The binder, a nanobody, covered a mixed surface on an N-acetyltransferase from Thermodesulfobacteriota: a helix with exposed nonpolar side chains, the acidic loop that follows it, and a neighbouring hydrophobic patch. CDR2 lay against the helix, while CDR3 reached across all three. All structures and binding effects here are a prediction model's plausible estimates, not measurements.

Target sequence: MGRPQPFIIRPARAADLPALTALLELLFSIEEDFSFDEALQRQGLGLLLDSQEAVILVAELQDRVIGMCTGQLLISTAIGGPKVVVEDVVVLPGHHRCGVGSRLLEELAAWARRRGASRLQLLADRNNQPALGFYSHQGWHKTRLICLCKEI

Starting nanobody: QVQLVESGGGLVQPGGSLRLSCAASGFTFSKELMTWVRQAPGKGPEWIATITASGNTYYDDSTKGRFTISRDNAKNTLYLQMTSLKPEDTALYYCAKNMLNLPFARRRKPVYRGPGTQVTVSS

Computed backbone of the complex, before any changes:
Amino acid sequence: MGRPQPFIIRPARAADLPALTALLELLFSIEEDFSFDEALQRQGLGLLLDSQEAVILVAELQDRVIGMCTGQLLISTAIGGPKVVVEDVVVLPGHHRCGVGSRLLEELAAWARRRGASRLQLLADRNNQPALGFYSHQGWHKTRLICLCKEI
Amino acid sequence: QVQLVESGGGLVQPGGSLRLSCAASGFTFSKELMTWVRQAPGKGPEWIATITASGNTYYDDSTKGRFTISRDNAKNTLYLQMTSLKPEDTALYYCAKNMLNLPFARRRKPVYRGPGTQVTVSS
């Protein structure tokens, strides 16, 4: 009786676009502030795949993509160097307690360090206690800053 | 307001089949992610399957291959086709608008569920 085969974390490829689009549909279907539009999401994913300032990481189990996250470099004057903005963290239902989210963020941090970044940042819903508990346990700290948006 | 009403449960013998239905109203059904959840007595809720607006489907491993989620947007109805039923499938089955089992989602929409329909698998 064998153990389940472990998942791996790797950079996304163009062939992953259908699976990534499906993950974003799942994520944006449940998020209050976003809606899913397949063409827009494919376009955004394509831009990230082509950018040298970004990465899309996938979690893969038995040739299936079961999770993702994205990171984008920004220059921080406060740091005097790059930081990474983390977005699009999603793990398929049924895979949550296998450490997939932790491994995605660990590999993103490794990518960030290789690019000279010393900080990661993300936005989370202040009312999402499970996510906040996860991030706190992983060493993330809240700031007192909030995100303000304006359409132009 | 959101209303969800499940039907199609009942008593069935092991190996049998049932088709559950969920009639939805009070929202634009075709644009929403829909989910089936079950709860056996004395146990917590168990996610079964999810279907997105575009028709992509996701299943818990324990029922994959035996249960099929589908939707009919013209009838505002969600379905769960269950086959090869086992006694451990005995539970109250709910449909839900949205889902809670994506813990990394930023600001989550509320989850609405119906009262459920009982499925009992017994000799």

Residues are numbered sequentially along each chain, not by an antibody scheme. Each round made one substitution in the reference, the best binder up to that point, and was judged against it.

## Round 1: p.Arg106Lys

Binder Arg106, in CDR3, formed salt bridges with target Glu31 and Glu87 and rested against Phe34 and Leu123. With lysine, predicted binding was improved, and this variant became the reference. Lys106 kept the Glu87 bridge, the Leu123 contact and a backbone hydrogen bond to Glu31, but lost the Glu31 bridge and the Phe34 contact. The slimmer cation may have fitted this acidic site more easily.

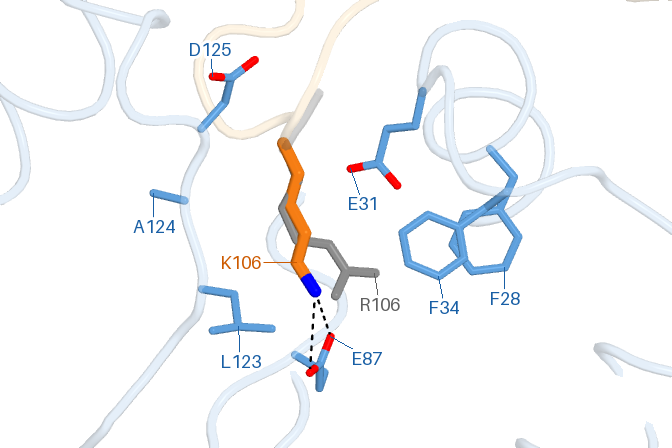
Close-up of p.Arg106Lys, with the old side chain gray, the new one orange and target residues, including Glu31, Glu87 and Leu123, blue. Only one of the repeated predictions is pictured each time, with dashes for its possible hydrogen bonds; a bond that most other predictions lack is treated as absent in the text.

## Round 2: p.Asn101Phe

In CDR3, Asn101 touched target Pro93 and His96, with a backbone hydrogen bond to the latter. Phenylalanine reduced predicted binding. It retained only packing against His96, and binder Arg108 lost its hydrogen bond to target Asn128. A large nonpolar ring apparently suited this position poorly.

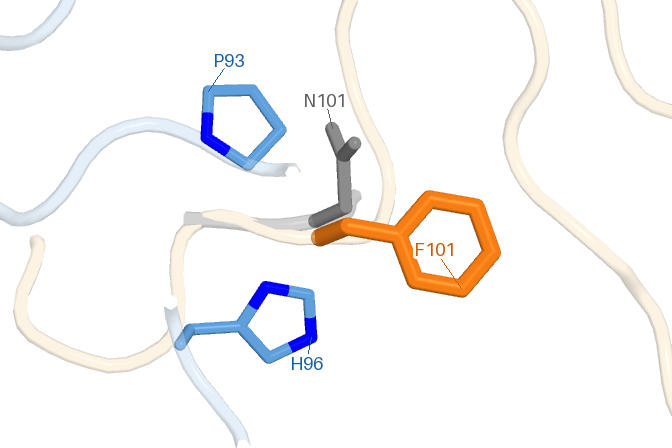
The p.Asn101Phe substitution beside target Pro93 and His96.

## Round 3: p.Thr50Trp

Thr50 of CDR2 only grazed target Leu26. Tryptophan was predicted to be tolerated, with no clear gain, and was not kept. It reached target Pro93, but binder Trp47 lost its contact there, suggesting that the added bulk merely redistributed the packing.

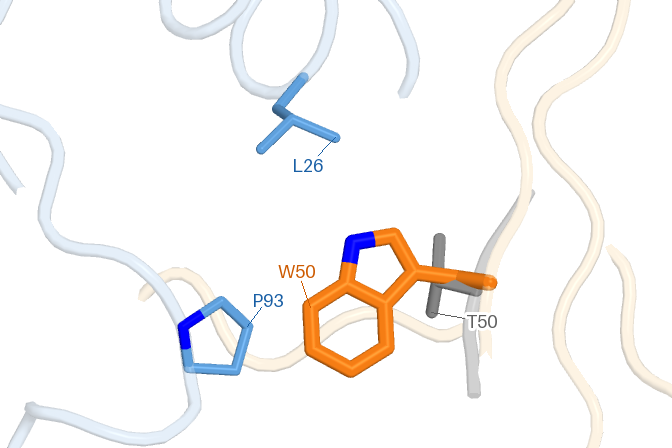
Target Leu26 and Pro93 with p.Thr50Trp.

## Round 4: p.Thr52Lys

Thr52, also in CDR2, lay against target Glu25 and hydrogen-bonded to it. Predicted binding was far weaker with lysine. The complex could not be modelled reliably, so no new contacts could be assigned. A complementary charge was presumably no replacement for a short, well-placed hydroxyl.

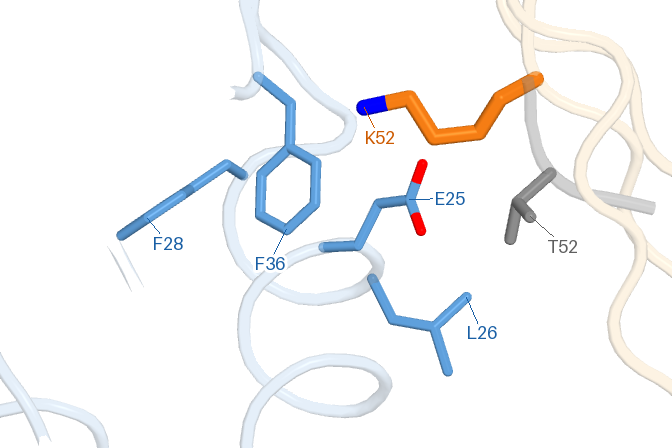
The p.Thr52Lys site with target Glu25, Leu26, Phe28 and Phe36.

## Round 5: p.Leu102Tyr

The CDR3 residue Leu102 sat among target Leu26, Ile30 and Pro93. Tyrosine left predicted binding essentially unchanged, and the reference stood. It kept the Ile30 contact and hydrogen-bonded to the backbone of target Val91, perhaps offsetting the packing lost at Leu26 and Pro93.

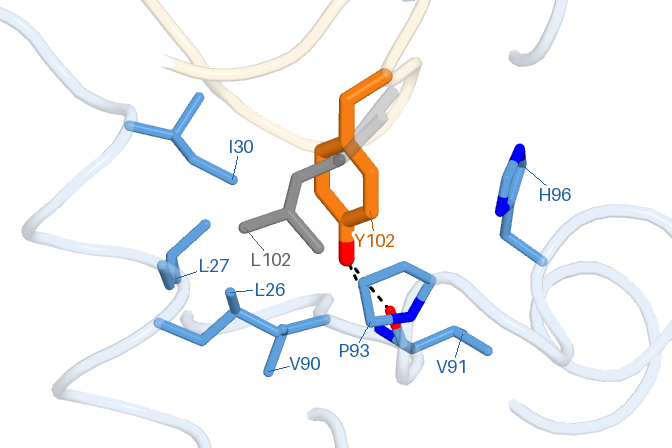
View of p.Leu102Tyr among target Leu26, Ile30, Val91 and Pro93.

## Round 6: p.Thr52Tyr

Tyrosine replaced binder Thr52, a hydrogen-bond partner of target Glu25. The substitution was predicted to be severely damaging. No dependable binding geometry emerged. Tyrosine carries its hydroxyl at the end of a bulky ring, probably too far out to reproduce the threonine's bond.

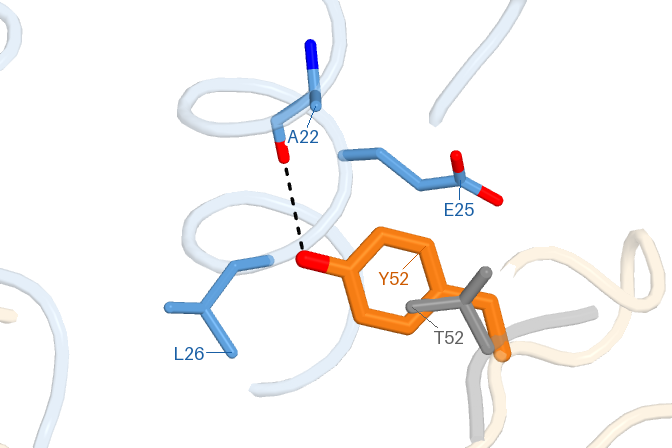
The p.Thr52Tyr substitution with target Ala22, Glu25 and Leu26.

## Round 7: p.Arg108Pro

Arg108 in CDR3 contacted target Ile30 and hydrogen-bonded to Asn128. The proline variant was about level by the score and was not adopted. Pro108 leaned on target Asn128, while binder Lys106 and Arg107 gained backbone hydrogen bonds to the target and some nearby packing disappeared. The arginine side chain seemed dispensable.

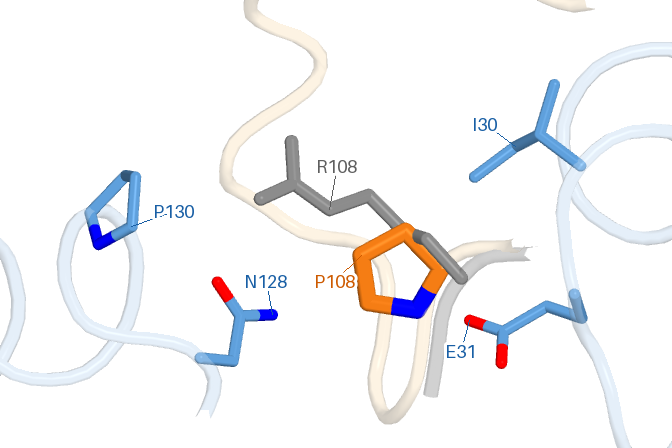
Close-up of p.Arg108Pro with target Ile30, Glu31, Asn128 and Pro130.

## Round 8: p.Arg108Asp

The same binder arginine, with its contacts to target Ile30 and Asn128, was changed to aspartate. Predicted binding was weaker. Despite hydrogen bonds to the target backbone, Asp108 placed a negative charge near target Glu32 and Asp33, and binder Lys106 lost its salt bridge to Glu87. Repulsion from the acidic loop was the likely cause.

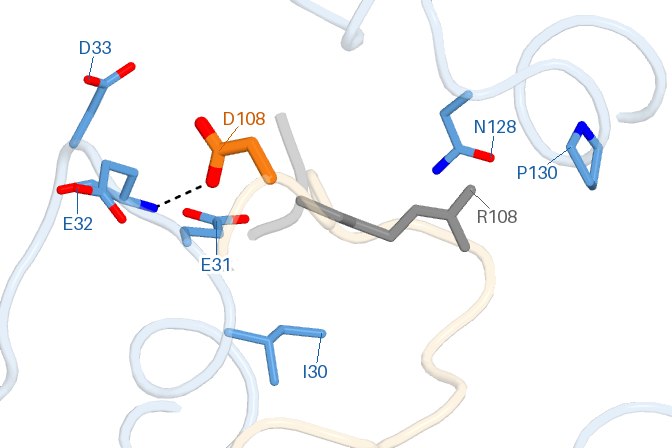
Target Ile30, Glu32, Asp33 and Asn128 around p.Arg108Asp.

## Round 9: p.Tyr58Phe

Tyr58 of CDR2 rested on target Leu26 and Leu92. The phenylalanine variant was superior by the score and became the reference. Its ring kept both contacts and added target Ala22 and Leu23, while binder Asp61 gained a salt bridge to target Arg64. Removing the hydroxyl probably let the ring settle further into this nonpolar patch.

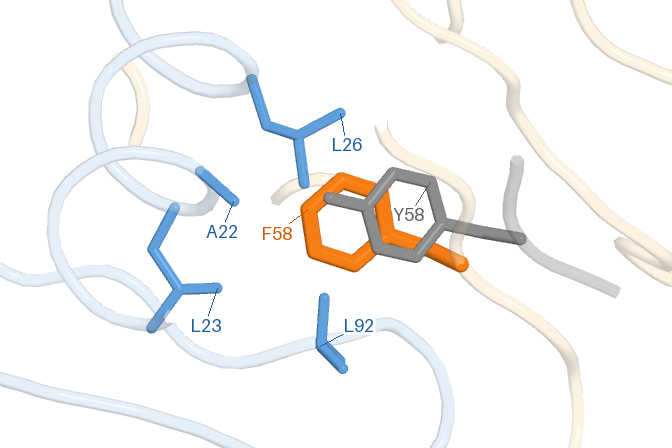
The p.Tyr58Phe substitution among target Ala22, Leu23, Leu26 and Leu92.

## Round 10: p.Asn56Asp

In CDR2, Asn56 touched target Ala22 and hydrogen-bonded to Glu25. Predicted binding was reduced with aspartate. The Ala22 contact survived, but the hydrogen bond gave way to two neighbouring carboxylates, which presumably repelled each other.

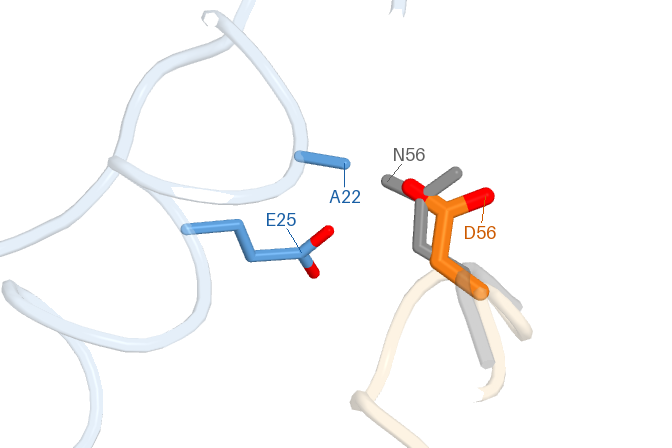
View of p.Asn56Asp beside target Ala22 and Glu25.

## Round 11: p.Thr52Ile

Binder Thr52, still bonded to target Glu25, was exchanged for isoleucine, which is likewise beta-branched. This variant was far inferior by the score. Ile52 touched target Glu25 and Leu26 but could not supply the side-chain hydrogen bond. Together with the lysine and tyrosine results, this suggested that the site needed a small hydrogen-bond donor.

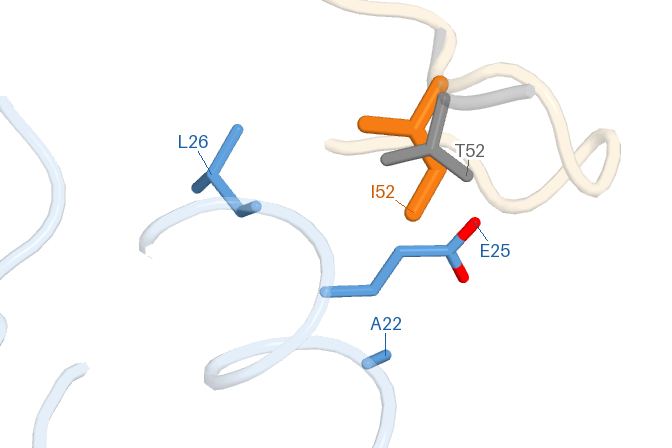
The p.Thr52Ile site with target Ala22, Glu25 and Leu26.

## Round 12: p.Arg108Ser

In the current reference, binder Arg108 only brushed target Ile30, Glu32, Asp125 and Asn128. Predicted binding was about the same with serine, which was not carried forward. Ser108 made marginal contact with target Ile30 and Glu32, again implying that the arginine contributed little.

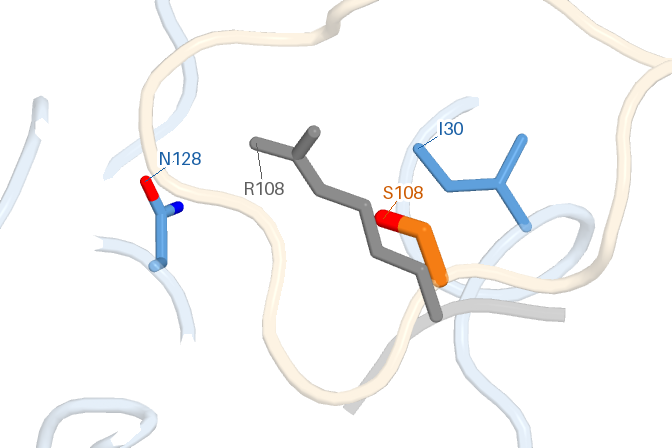
Target Ile30 and Asn128 with p.Arg108Ser.

## Round 13: p.Leu102Met

Binder Leu102 now contacted target Leu26 and Ile30, having lost Pro93 in round 9. Methionine was predicted to be advantageous and entered the reference. Met102 reached all three target residues, probably because its flexible, unbranched chain spanned this nonpolar surface better than leucine or tyrosine did.

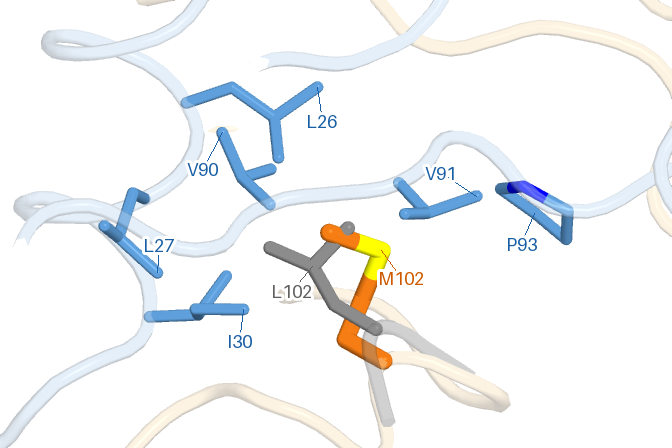
Close-up of p.Leu102Met among target Leu26, Ile30 and Pro93.

## Round 14: p.Asn101Asp

At this stage binder Asn101 lay against target Pro93 alone. Aspartate left predicted binding effectively unchanged, so asparagine stayed. Asp101 made the same contact. Its similar size and polarity, with no acidic target residue in contact, may explain the tolerance.

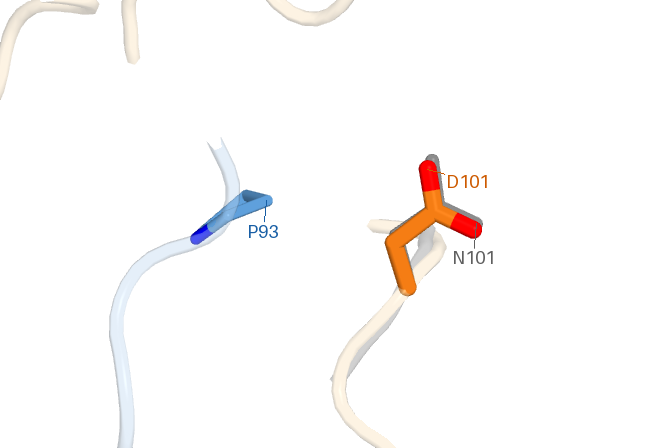
The p.Asn101Asp substitution next to target Pro93.

## Round 15: p.Phe104Ile

Phe104 of CDR3 occupied a hydrophobic pocket formed by target Val89, Val91, Gly101, Phe134 and Tyr135. Isoleucine greatly reduced predicted binding. It kept Val89, Val91 and Phe134 and added Val90, but no longer reached Gly101 or Tyr135, and binder Pro103 traded its backbone hydrogen bond with target Asn128 for one with Ala131. Incomplete filling of the pocket and the accompanying loop adjustment may both have contributed.

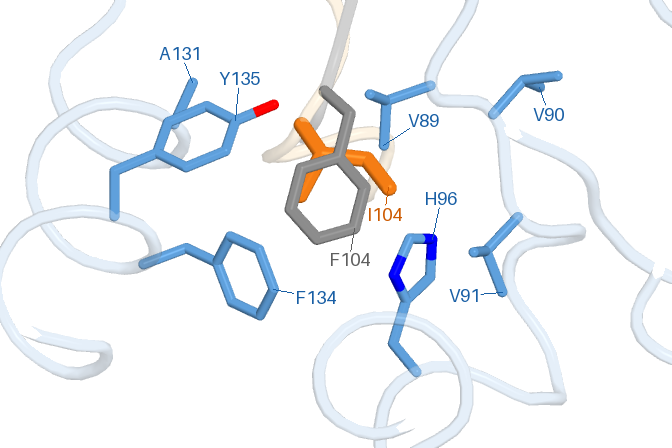
View of p.Phe104Ile with target Val89, Val90, Val91, Phe134 and Tyr135.

## Round 16: p.Asn101Leu

Leucine took the place of binder Asn101, which touched target Pro93. The variant was inferior by the score. Leu101 only skimmed target Pro93 and His96, and packing shifted along the target helix. As with phenylalanine, a nonpolar side chain seemed less suitable here than a small polar one.

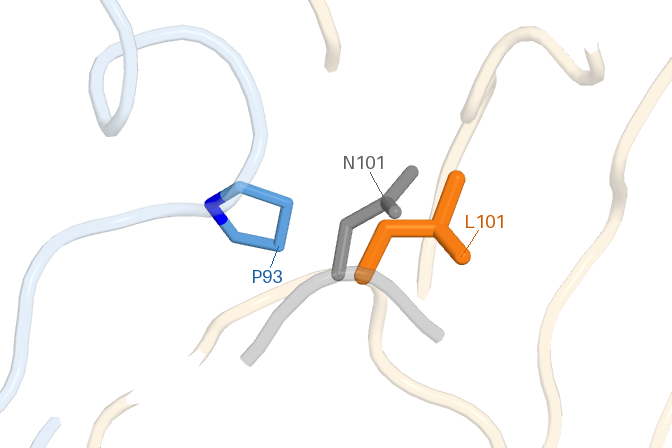
Target Pro93 beside p.Asn101Leu.

## Round 17: p.Phe104Val

Binder Phe104, seated among target Val89, Val91, Gly101, Phe134 and Tyr135, was shortened to valine. Predicted binding was roughly unchanged, and the reference was retained. Val104 lay outside the pocket, against target Leu27, Ile30 and Glu31, with a backbone hydrogen bond to Asn128, while binder Met102 gained contacts with target Val90 and Val91. This rearrangement may have compensated for the missing ring, although the contacts did not fully explain why valine fared so much better than isoleucine.

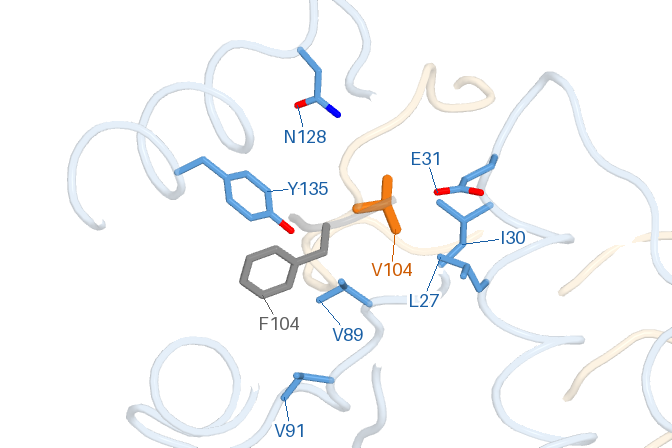
The p.Phe104Val site with target Leu27, Ile30, Glu31, Val91 and Asn128.

## The resulting design

The best design was the round 13 variant, which carried p.Tyr58Phe, p.Leu102Met and p.Arg106Lys. Its predicted binding was far stronger than that of the starting nanobody, and its interface was modelled with confidence.

Final nanobody: QVQLVESGGGLVQPGGSLRLSCAASGFTFSKELMTWVRQAPGKGPEWIATITASGNTFYDDSTKGRFTISRDNAKNTLYLQMTSLKPEDTALYYCAKNMLNMPFAKRRKPVYRGPGTQVTVSS

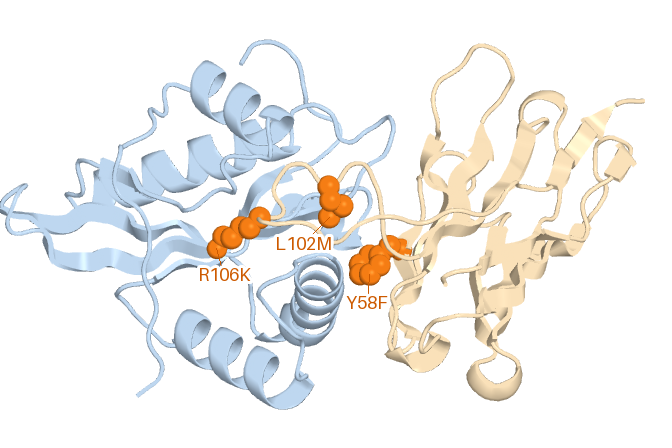
The whole final complex, with the target pale blue, the binder pale orange and the side chains that differ from the start as orange spheres.

Along the target helix, the predictions favored short, neutral hydrogen-bond donors around Glu25, supplied by binder Thr52, Ser54 and Asn56. Thr52 accepted none of the replacements tried. Next to these, they favored nonpolar side chains: phenylalanine at binder position 58 against target Ala22, Leu23, Leu26 and Leu92, and a flexible methionine at 102 across target Leu26, Ile30 and Pro93. Binder Phe104 filled the hydrophobic pocket, although valine was tolerated in a different arrangement.

At the acidic surface, the predictions favored lysine over arginine at binder position 106, paired with target Glu87. Binder Arg107 and Lys109 also engaged the acidic loop but were not varied. Binder position 108 accepted arginine, proline or serine, and 101 did best with a small polar residue. The changes to avoid in the binder, by these predictions, were bulky or nonpolar residues at 52, aspartate at 56 or 108 near the target's carboxylates, large hydrophobic residues at 101, and isoleucine at 104.